Substitutions in an antibody Fv directed at an actinomycete acyl-CoA dehydrogenase

A proline, followed directly by an aspartate, marks the start of a helix in the middle of this binding site. The target is an acyl-CoA dehydrogenase from Actinomycetota, possibly just one domain of it, and the binder is an antibody Fv. All structures and changes in binding here come from computation, not from experiment.

Target sequence: MTLTELQPEPVELLGAACSRATSLIGPDLAALVSARITATLSGVPSTLDGDGLDDRDRDCLALVDQMLIDVASVSDATVASAARHFDSGGLSDFVTATYVTEARIRLGIAADLLLGGMA

Starting design: VH: EVQLVESGGGLVQPGGSLRLSCAASGFGGDYVTMHWVRQAPGKGLEWVASIFLNNNATSYADSVKGRFTISADTSKNTAYLQMNSLRAEDTAVYYCARTERIFSSDGSRLRRRSRLYWGQGTLVTVSS VL: DIQMTQSPSSLSASVGDRVTITCRASQSISKYLAWYQQKPGKAPKLLIYSASTLQSGVPSRFSGSRSGTDFTLTISSLQPEDFATYYCQQYYSTKYTFGQGTKVEIK

In silico complex, binder last:
Amino acid sequence: MTLTELQPEPVELLGAACSRATSLIGPDLAALVSARITATLSGVPSTLDGDGLDDRDRDCLALVDQMLIDVASVSDATVASAARHFDSGGLSDFVTATYVTEARIRLGIAADLLLGGMA
Amino acid sequence: EVQLVESGGGLVQPGGSLRLSCAASGFGGDYVTMHWVRQAPGKGLEWVASIFLNNNATSYADSVKGRFTISADTSKNTAYLQMNSLRAEDTAVYYCARTERIFSSDGSRLRRRSRLYWGQGTLVTVSS
Amino acid sequence: DIQMTQSPSSLSASVGDRVTITCRASQSISKYLAWYQQKPGKAPKLLIYSASTLQSGVPSRFSGSRSGTDFTLTISSLQPEDFATYYCQQYYSTKYTFGQGTKVEIK
């Protein structure tokens, strides 16, 4: 049985949180964050700056990477570099979107390993 | 190759409803957004709505919020625009557009490739 | 909402002319600006994204630049196929907005 079959309401509410968070930061950043987290959690080699990425993408990914490694140790410089790309409240939107996206991705990995998958 | 075909346009009275469809074929991309962009006769382009297919996140222009609903059925590769409470100023050619994002890592670098596709448009006329 | 003010609304030019179109954002949009070309009866075509990055397949006579909230599309030597309407568009916010358009006509 899939996790969606076993826990339909929690899965639905997490999906709604991810959708709402994506609406706040936009699909370009949401896609970037999802791709980065998926690659990191799947053991793909570290990605440096890359083709088709701009300064916002790189600064935001630096923050995502530190949050995945050890959020308590995220430096002020890393936060400031990401924050300059956002208006008031925008950084908190981005951080929230990163966390709910990470939670969804980790839950999918766990569901694949321990159950019949997520959906 | 990606092809986008809009349908569902036509003549409707003010206050009426229409549902536009955008059928996609030749599908690609890891992270996809579908858009509706309209152009009133002799006027400029106006973005209407977008939906991020990965989690159904939506956004709307203020001019249509509360009246229009964007949705998608991924099993049919089709996006929709439900238009309610139509007004004369909604008269336009409605274009479907699709942003495809592909992320790859070829060693130590993350690469993003983005492609943007447009349909041919479908005309909506709101008139008494 | 972020407003994009495009100027001029139209211009007349001859083949070979240098053409400059300006777009101003009502607030900072960083580099998240695209330029489109549209010919009558056709869907828009992306020319420039990220303010200055040329889309694949677009001729090098097109270029884009940014100074603060002011963005410029330049056609270095206008060709017959470049007579069209041009739009800027911001994609910084979750609600995209276009400029009003600039029609480039033959003189």
């Amino acid at each position: 049985m899939t996790l969606t079959e076993l826990q339909p309401e929690p899965v639905e509410l997490l999906g709604a949180a991810c959708s709402r968070a994506t609406s706040l930061i936009g699909p370009d950043l949401a896609a970037l964050v999802s791709a980065r987290i998926t690659a990191t959690l799947s053991g793909v080699p570290s990605t440096l700056d890359g083709d088709g990425l701009d300064d916002r993408d790189r600064d935001c990914l630096a923050l995502v990477d530190q949050m995945l490694i050890d959020v308590a140790s995220v430096s002020d410089a890393t936060v400031a570099s990401a924050a300059r790309h956002f208006d008031s409240g925008g950084l908190s939107d981005f951080v929230t979107a990163t966390y709910v996206t990470e939670a969804r991705i980790r839950l999918g990995i766990a569901a694949d390993l321990l159950l019949g998958g997520m959906a | 190759e990606v092809q986008l075909v809009e349908s569902g346009g036509g003549l409707v009275q003010p206050g009426g409803s229409l549902r536009l469809s955008c059928a996609a074929s030749g599908f690609g991309g890891d992270y996809v957004t579908m858009h509706w962009v309209r152009q009133a006769p002799g006027k400029g382009l106006e973005w209407v709505a977008s939906i991020f297919l990965n989690n159904n996140a939506t956004s709307y222009a203020d001019s249509v919020k509360g009246r229009f609903t964007i949705s998608a059925d991924t099993s049919k590769n089709t996006a929709y625009l439900q238009m309610n409470s139509l007004r004369a100023e909604d008269t336009a050619v409605y274009y479907c557009a699709r942003t495809e994002r592909i992320f790859s890592s070829d060693g130590s670098r993350l690469r993003r490739r983005s492609r943007l596709y447009w349909g041919q448009g479908t005309l909506v006329t709101v008139s008494s | 909402d972020i407003q994009m003010t495009q100027s001029p609304s139209s211009l007349s030019a001859s083949v070979g002319d240098r053409v400059t179109i300006t777009c101003r954002a009502s607030q900072s949009i960083s580099k998240y600006l695209a330029w489109y070309q549209q010919k009558p009866g056709k869907a828009p075509k992306l020319l420039i994204y990220s303010a200055s990055t040329l889309q694949s397949g677009v001729p090098s006579r097109f270029s884009g630049s940014r100074s603060g909230t002011d963005f410029t599309l330049t056609i270095s030597s206008l060709q017959p196929e470049d007579f069209a309407t041009y739009y800027c568009q911001q994609y910084y916010s979750t609600k995209y907005t276009f400029g009003q358009g600039t029609k480039v006509e033959i003189k």

Numbering is sequential along each chain and follows no antibody scheme. Binder residues are marked VH or VL, and each mutant is built on and compared with the current lead, the best design up to that point.

In the starting model, VH Phe52 in CDR-H2 covers target Thr22, Pro27 and Ala31, while VH Arg101 in CDR-H3 pairs with target Asp28. VH Tyr31 and Phe103 lie along the same target helix. More of CDR-H3 follows an acidic loop around target Asp51, and VL Tyr32 in CDR-L1 meets target Asp54 and Arg56.

Changing VH Phe52 to Tyr, VH Asn55 to Asp and VH Arg112 to Tyr together appears to improve predicted binding. VH Tyr52 covers the same patch as the phenylalanine. VH Asp55, in CDR-H2, keeps the hydrogen bonds to target Ser19 and Thr22 and adds packing against target Cys18 and Thr22. In CDR-H3, VH Arg112 had a salt bridge to target Asp57 and hydrogen bonds to the backbone of Asp51 and Gly52. The tyrosine instead rests on target Leu32 and Leu53, with a backbone bond to Asp49. An aromatic ring plausibly suits those leucines, though this mutant cannot apportion the credit. It becomes the current lead, with all three substitutions.

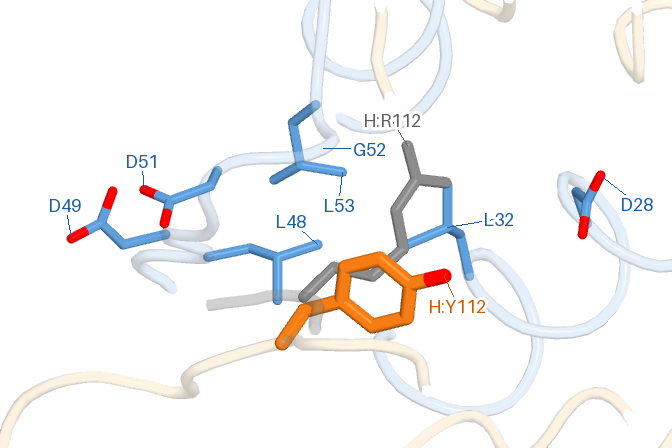
VH Arg112 to Tyr near target Leu32, Asp49, Asp51 and Leu53, with the old side chain in gray, the new one in orange and target residues in blue. Throughout, dashed lines are the polar contacts of just the one model drawn; only those that persist from model to model count as bonds in the text.

The predicted outcome of VL Thr53 to Ser is a complex of about the same stability. The CDR-L2 threonine leans on target Asp51, whereas serine, a methyl group smaller, makes no lasting contact. That touch seems to contribute little, and the lead keeps threonine.

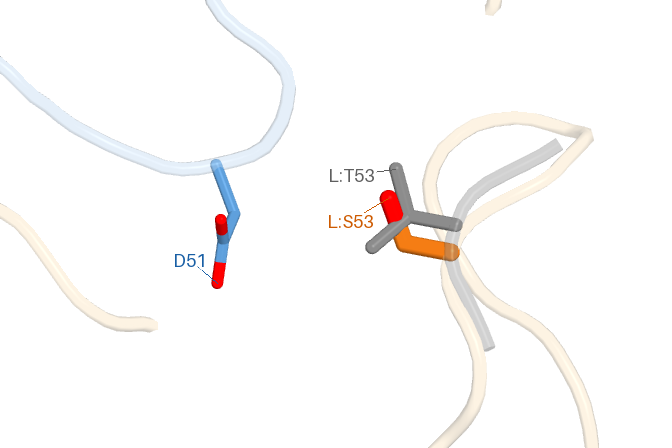
VL Thr53 to Ser beside target Asp51.

For VH Ser114 to Thr, the computed result is a gain in binding over the current lead. Neither side chain at this CDR-H3 position has a steady contact with the target. Elsewhere, VH Phe103 trades target Leu48 for Ala31, VH Ser108 forms a backbone bond with target Thr47, and VH Arg109 loses target Thr47 and its salt bridge to Asp49. VH Asp106 also comes near the like-charged target Asp51. The branched threonine may act indirectly through loop shape, but the contacts do not settle this. It is carried forward.

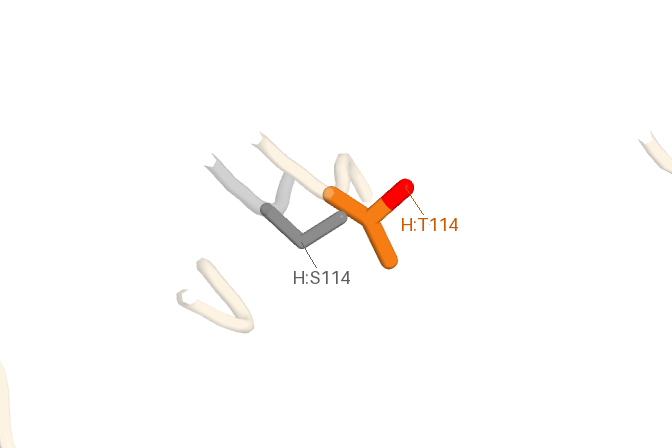
VH Ser114 to Thr, with no target residue close enough to draw.

The combination of VH Asn54 to Phe, VH Asp55 to Tyr and VH Arg109 to Leu sharply reduces predicted affinity. No reliable bound arrangement emerges. In the lead, VH Asn54 grazes target Arg104, VH Asp55 hydrogen-bonds to target Ser19 and Thr22, and VH Arg109 lies over target Asp49 and Gly50. Adjacent rings may crowd the CDR-H2 turn, and leucine removes a positive charge beside an acidic loop, but these effects cannot be separated. The lead is unchanged.

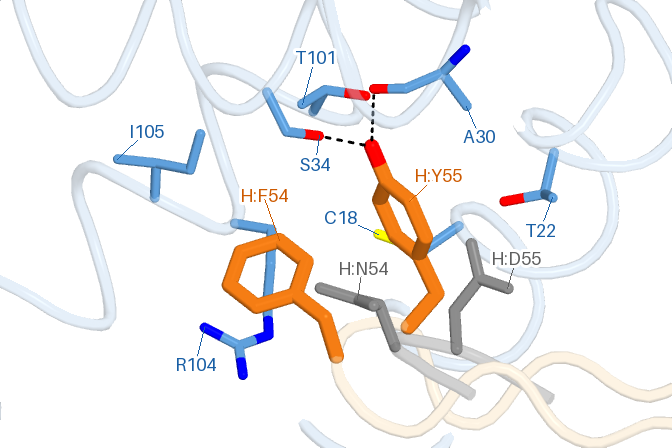
VH Asn54 to Phe and VH Asp55 to Tyr near target Cys18, Thr22 and Arg104.

Assuming the binder acquires VH Thr58 to Pro, the complex is expected to be less stable. The CDR-H2 threonine only brushes target Ser23, and proline brushes Ser19 as well. Nearby, VH Ala57 loses its backbone bond to target Ser19 and VH Asp55 stops packing on that serine. New interactions, including a salt bridge from VH Asp55 to target Arg104, evidently do not compensate. Proline's constrained backbone probably disturbs its neighbours, and it is not adopted.

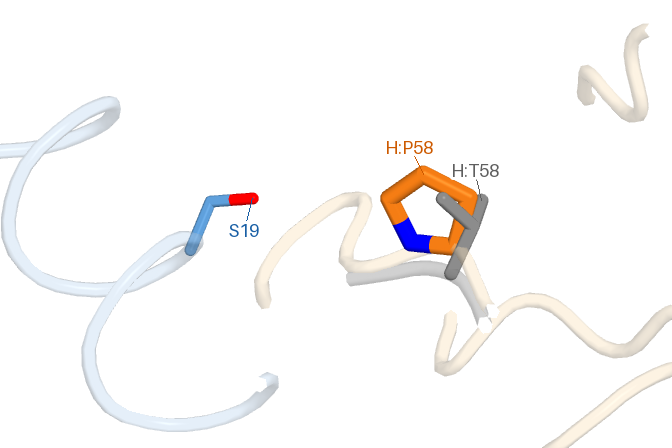
VH Thr58 to Pro beside target Ser19.

VL Tyr32 to Glu appears to impair predicted binding severely. Tyrosine packs against target Asp54 and Arg56 and hydrogen-bonds to both the side chain and backbone of that arginine. Glutamate makes a salt bridge to target Arg56 but loses the Asp54 contact and sits against the negatively charged target Asp28. Across the interface, VH Ala57 loses its bond to target Ser19. The ion pair seems a poor exchange for a neutral ring among so many aspartates, and tyrosine stays.

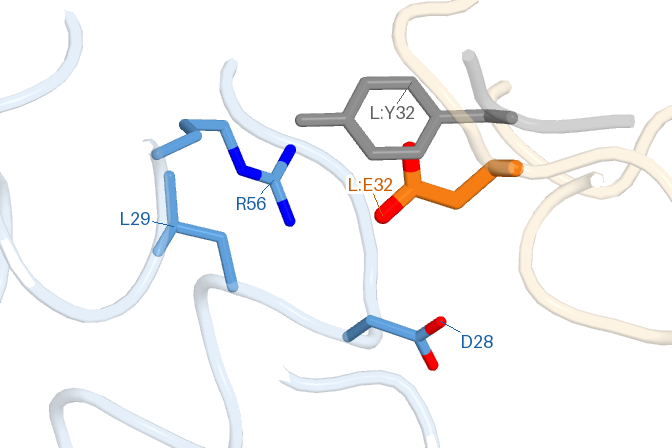
VL Tyr32 to Glu near target Asp28, Leu29 and Arg56, with the old binder laid onto the new pose.

The modelled outcome of VH Ser108 to Asp, VH Tyr112 to Phe and VL Tyr32 to Glu is a strongly destabilized complex. VH Asp108 preserves the CDR-H3 backbone bond to target Thr47. VH Phe112 retains the lead's backbone bond to target Asp51 and its contact with Gly52, but leaves target Leu32 and Leu53. VL Glu32 again pairs with target Arg56 while approaching Asp28. Because that glutamate causes a large predicted loss alone, the other two substitutions cannot be judged here. None is kept.

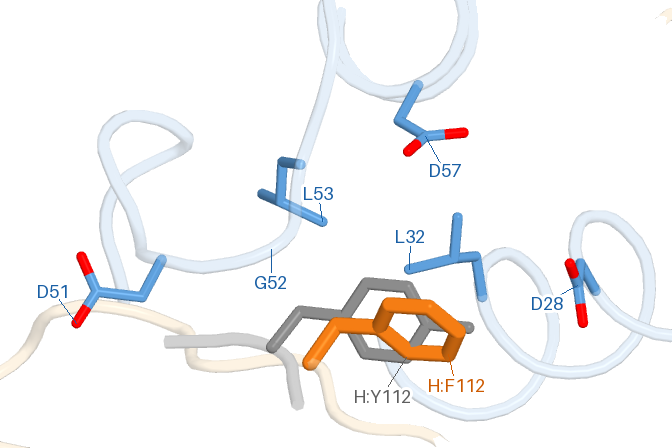
VH Tyr112 to Phe near target Leu32, Asp51, Gly52 and Leu53.

For the reversion of VH Tyr52 to Phe, predicted binding shows a loss relative to the current lead. Both rings cover target Thr22, Pro27 and Ala31, and no hydrogen bond from the tyrosine explains the difference. CDR-H3 contacts shift, with VH Arg109 leaving target Asp49 and Gly50, and VH Leu110 and Arg111 engaging target Asp51. This mutant isolates one of the first substitutions and supports keeping the hydroxyl, although its role is unclear.

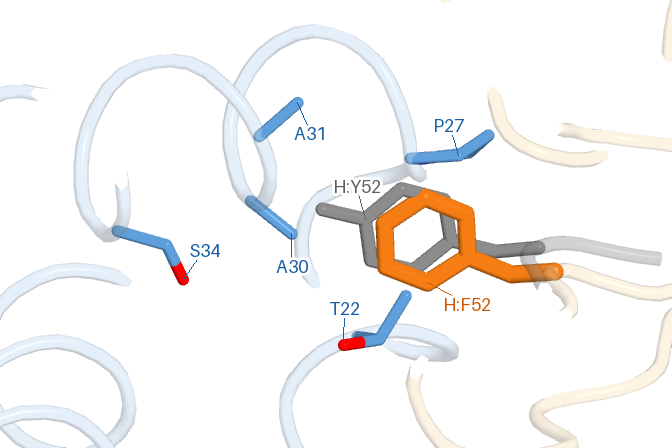
VH Tyr52 to Phe near target Thr22, Pro27 and Ala31.

The set of VH Thr33 to Met, VH Asn56 to Ala and VH Ser108 to His greatly lowers computed affinity. The model finds no dependable way to place this mutant. In the lead, VH Thr33 in CDR-H1 skims target Pro27, VH Asn56 in CDR-H2 skims target Ser19, and VH Ser108 bonds to target Thr47 through its backbone. Such modest contacts do not explain the loss, which may reflect crowding or altered loop shapes. The lead stands.

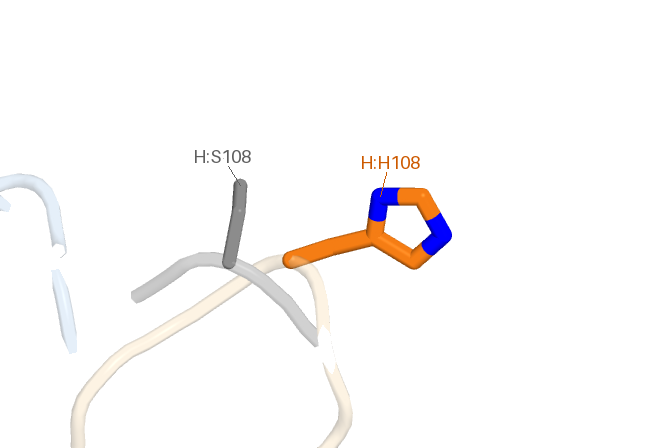
VH Ser108 to His, with the mutant laid onto the earlier design's pose and no target residue close enough to draw.

Should the binder acquire VL Tyr32 to Asp, the complex is predicted to be far less stable. The tyrosine's packing on target Asp54 and Arg56 and its hydrogen bonds give way to an uncertain pose. Like glutamate, aspartate removes the ring and brings negative charge to an acidic neighbourhood, and its shorter reach may make target Arg56 harder to pair with. Tyrosine is retained.

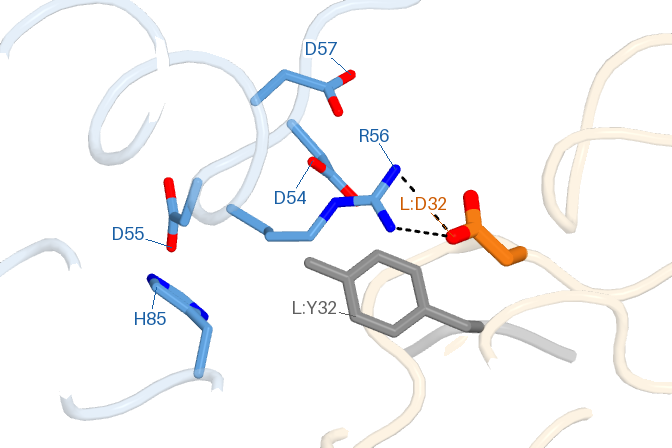
VL Tyr32 to Asp near target Asp54, Asp55, Arg56 and Asp57.

Together, VH Asp55 to Asn, VH Arg101 to Ala and VL Tyr32 to Arg appear to weaken predicted binding greatly. The binder shifts on the target. VH Asn55 keeps the hydrogen bonds to target Ser19 and Thr22 but not the packing. VH Ala101 gives up the arginine's contact with target Pro27 and its salt bridge to Asp28. VL Arg32 forms salt bridges to target Asp54 and Asp57, yet lies near the positive target Arg56. Either charge at VL 32 may therefore meet a repelling neighbour, though the other substitutions could also account for this loss. All are dropped.

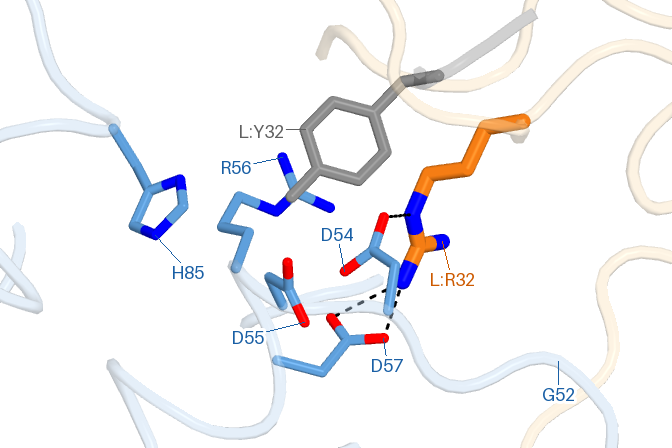
VL Tyr32 to Arg near target Asp54, Arg56 and Asp57.

The predicted outcome of VL Ser30 to Asp is a more stable complex. Neither serine nor aspartate at this CDR-L1 position holds a contact with the target, so the contacts leave the gain unexplained. A longer-range attraction to target Arg56 or an effect on the loop bearing VL Tyr32 is conceivable. This mutant becomes the current lead.

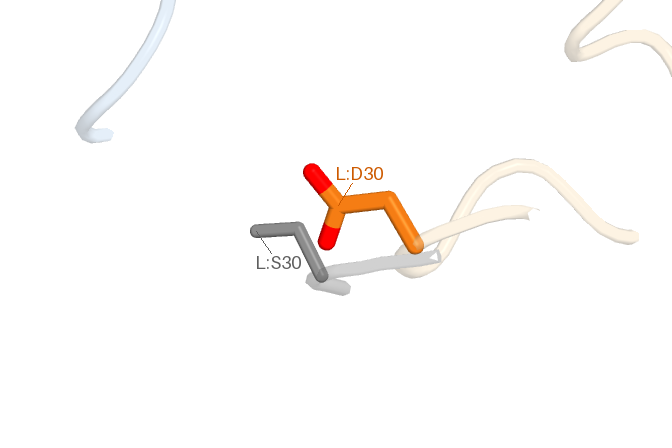
VL Ser30 to Asp, with no target residue near enough to show.

For VH Thr33 to His, VH Tyr52 to Ile and VH Arg101 to Val, computed binding falls far below the current lead. No trustworthy pose is obtained. All three original residues border target Pro27, with VH Thr33 touching only lightly. Isoleucine lacks the tyrosine's flat face, and valine cannot form a salt bridge with target Asp28. Either change could matter, as could the bulkier histidine, and none is adopted.

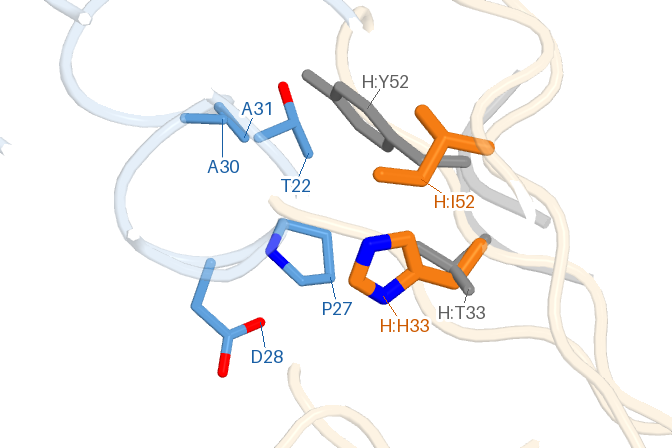
VH Tyr52 to Ile and VH Thr33 to His near target Thr22, Pro27, Asp28 and Ala31, with the mutant laid onto the earlier design's pose.

The triple substitution VH Tyr52 to Met, VH Asp55 to Met and VH Ser108 to Gly markedly reduces predicted affinity. This mutant also lacks a convincing placement. Flexible methionines replace both the ring over target Pro27 and the short polar residue that meets target Cys18, Ser19 and Thr22. Glycine may loosen the backbone that bonds to target Thr47. The individual costs are unknown, and the lead is unchanged.

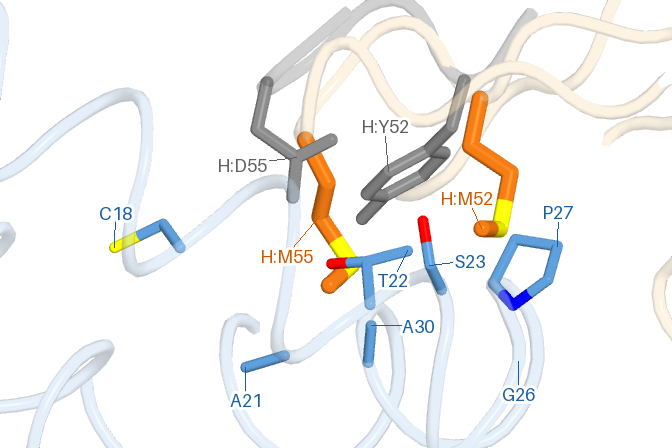
VH Tyr52 to Met and VH Asp55 to Met near target Cys18, Thr22 and Pro27, with the mutant laid onto the earlier design's pose.

Assuming the binder acquires VH Thr58 to Leu, the complex is expected to be about as stable as before. Leucine, like threonine, only grazes target Ser23, while VH Arg111 gains a contact with target Asp51. Tolerance of this larger side chain fits the inference that proline's cost comes from its backbone. The lead keeps threonine.

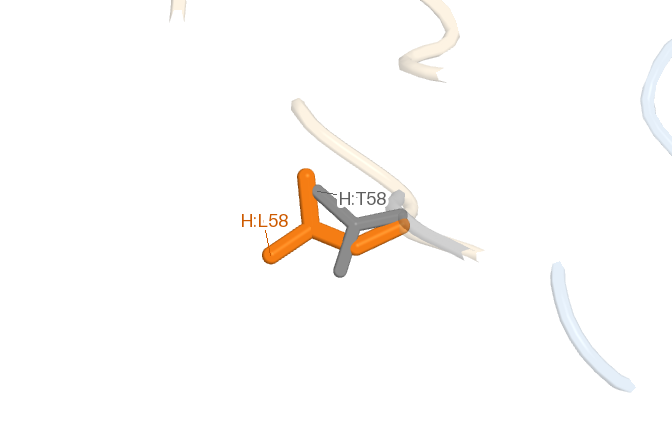
VH Thr58 to Leu, with no target residue close enough to draw.

VH Arg101 to Thr appears to impair predicted binding drastically. Arginine lies against target Pro27 and Asp28 and forms a salt bridge with the aspartate, whereas the threonine mutant has no reliable pose. Threonine is probably too short for that packing and offers no charge. This single substitution shows a dependence on arginine that the alanine and valine combinations could only suggest. The arginine stays.

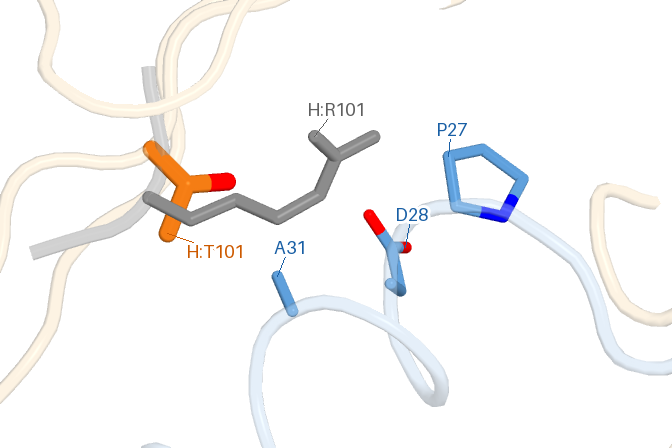
VH Arg101 to Thr near target Pro27, Asp28 and Ala31.

The best design overall carries VH Phe52 to Tyr, VH Asn55 to Asp, VH Arg112 to Tyr, VH Ser114 to Thr and VL Ser30 to Asp. It is predicted to bind far better than the starting design, with a confidently modelled interface.

Final design: VH: EVQLVESGGGLVQPGGSLRLSCAASGFGGDYVTMHWVRQAPGKGLEWVASIYLNDNATSYADSVKGRFTISADTSKNTAYLQMNSLRAEDTAVYYCARTERIFSSDGSRLRYRTRLYWGQGTLVTVSS VL: DIQMTQSPSSLSASVGDRVTITCRASQSIDKYLAWYQQKPGKAPKLLIYSASTLQSGVPSRFSGSRSGTDFTLTISSLQPEDFATYYCQQYYSTKYTFGQGTKVEIK

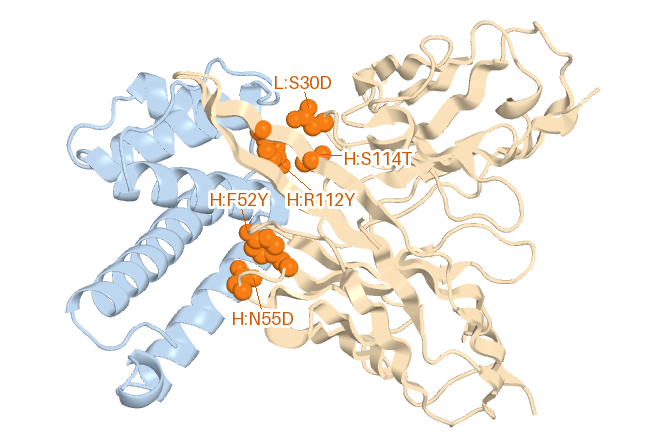
The whole final complex, with the target in pale blue, the binder in pale orange and the side chains that differ from the start as orange spheres.

Against this target, the predictions favor a long, positive arginine at VH 101 for target Pro27 and Asp28, a tyrosine at VH 52 over target Thr22, Pro27 and Ala31, and a neutral, hydrogen-bonding tyrosine at VL 32 for target Asp54 and Arg56. Single substitutions support each of these. With less direct evidence, they favor a short polar residue such as aspartate at VH 55 for target Ser19 and Thr22, and tyrosine at VH 112 against target Leu32 and Leu53. VH Tyr31 and Phe103 supply aromatic packing around target Ala31 and Ala35 but are never varied, and the CDR-H3 backbone bonds to target Thr47 and Asp51. Threonine at VH 114 and aspartate at VL 30 are favored without direct contact, while VL 53 tolerates serine and VH 58 tolerates leucine.

The predictions disfavor shortening VH Arg101, putting an acid at VL 32 even when it gains a salt bridge, and placing proline at VH 58. Arginine at VL 32, non-aromatic residues at VH 52 and bulky ones at VH 55 also warrant caution, although they fare poorly only in mutants that carry other substitutions too.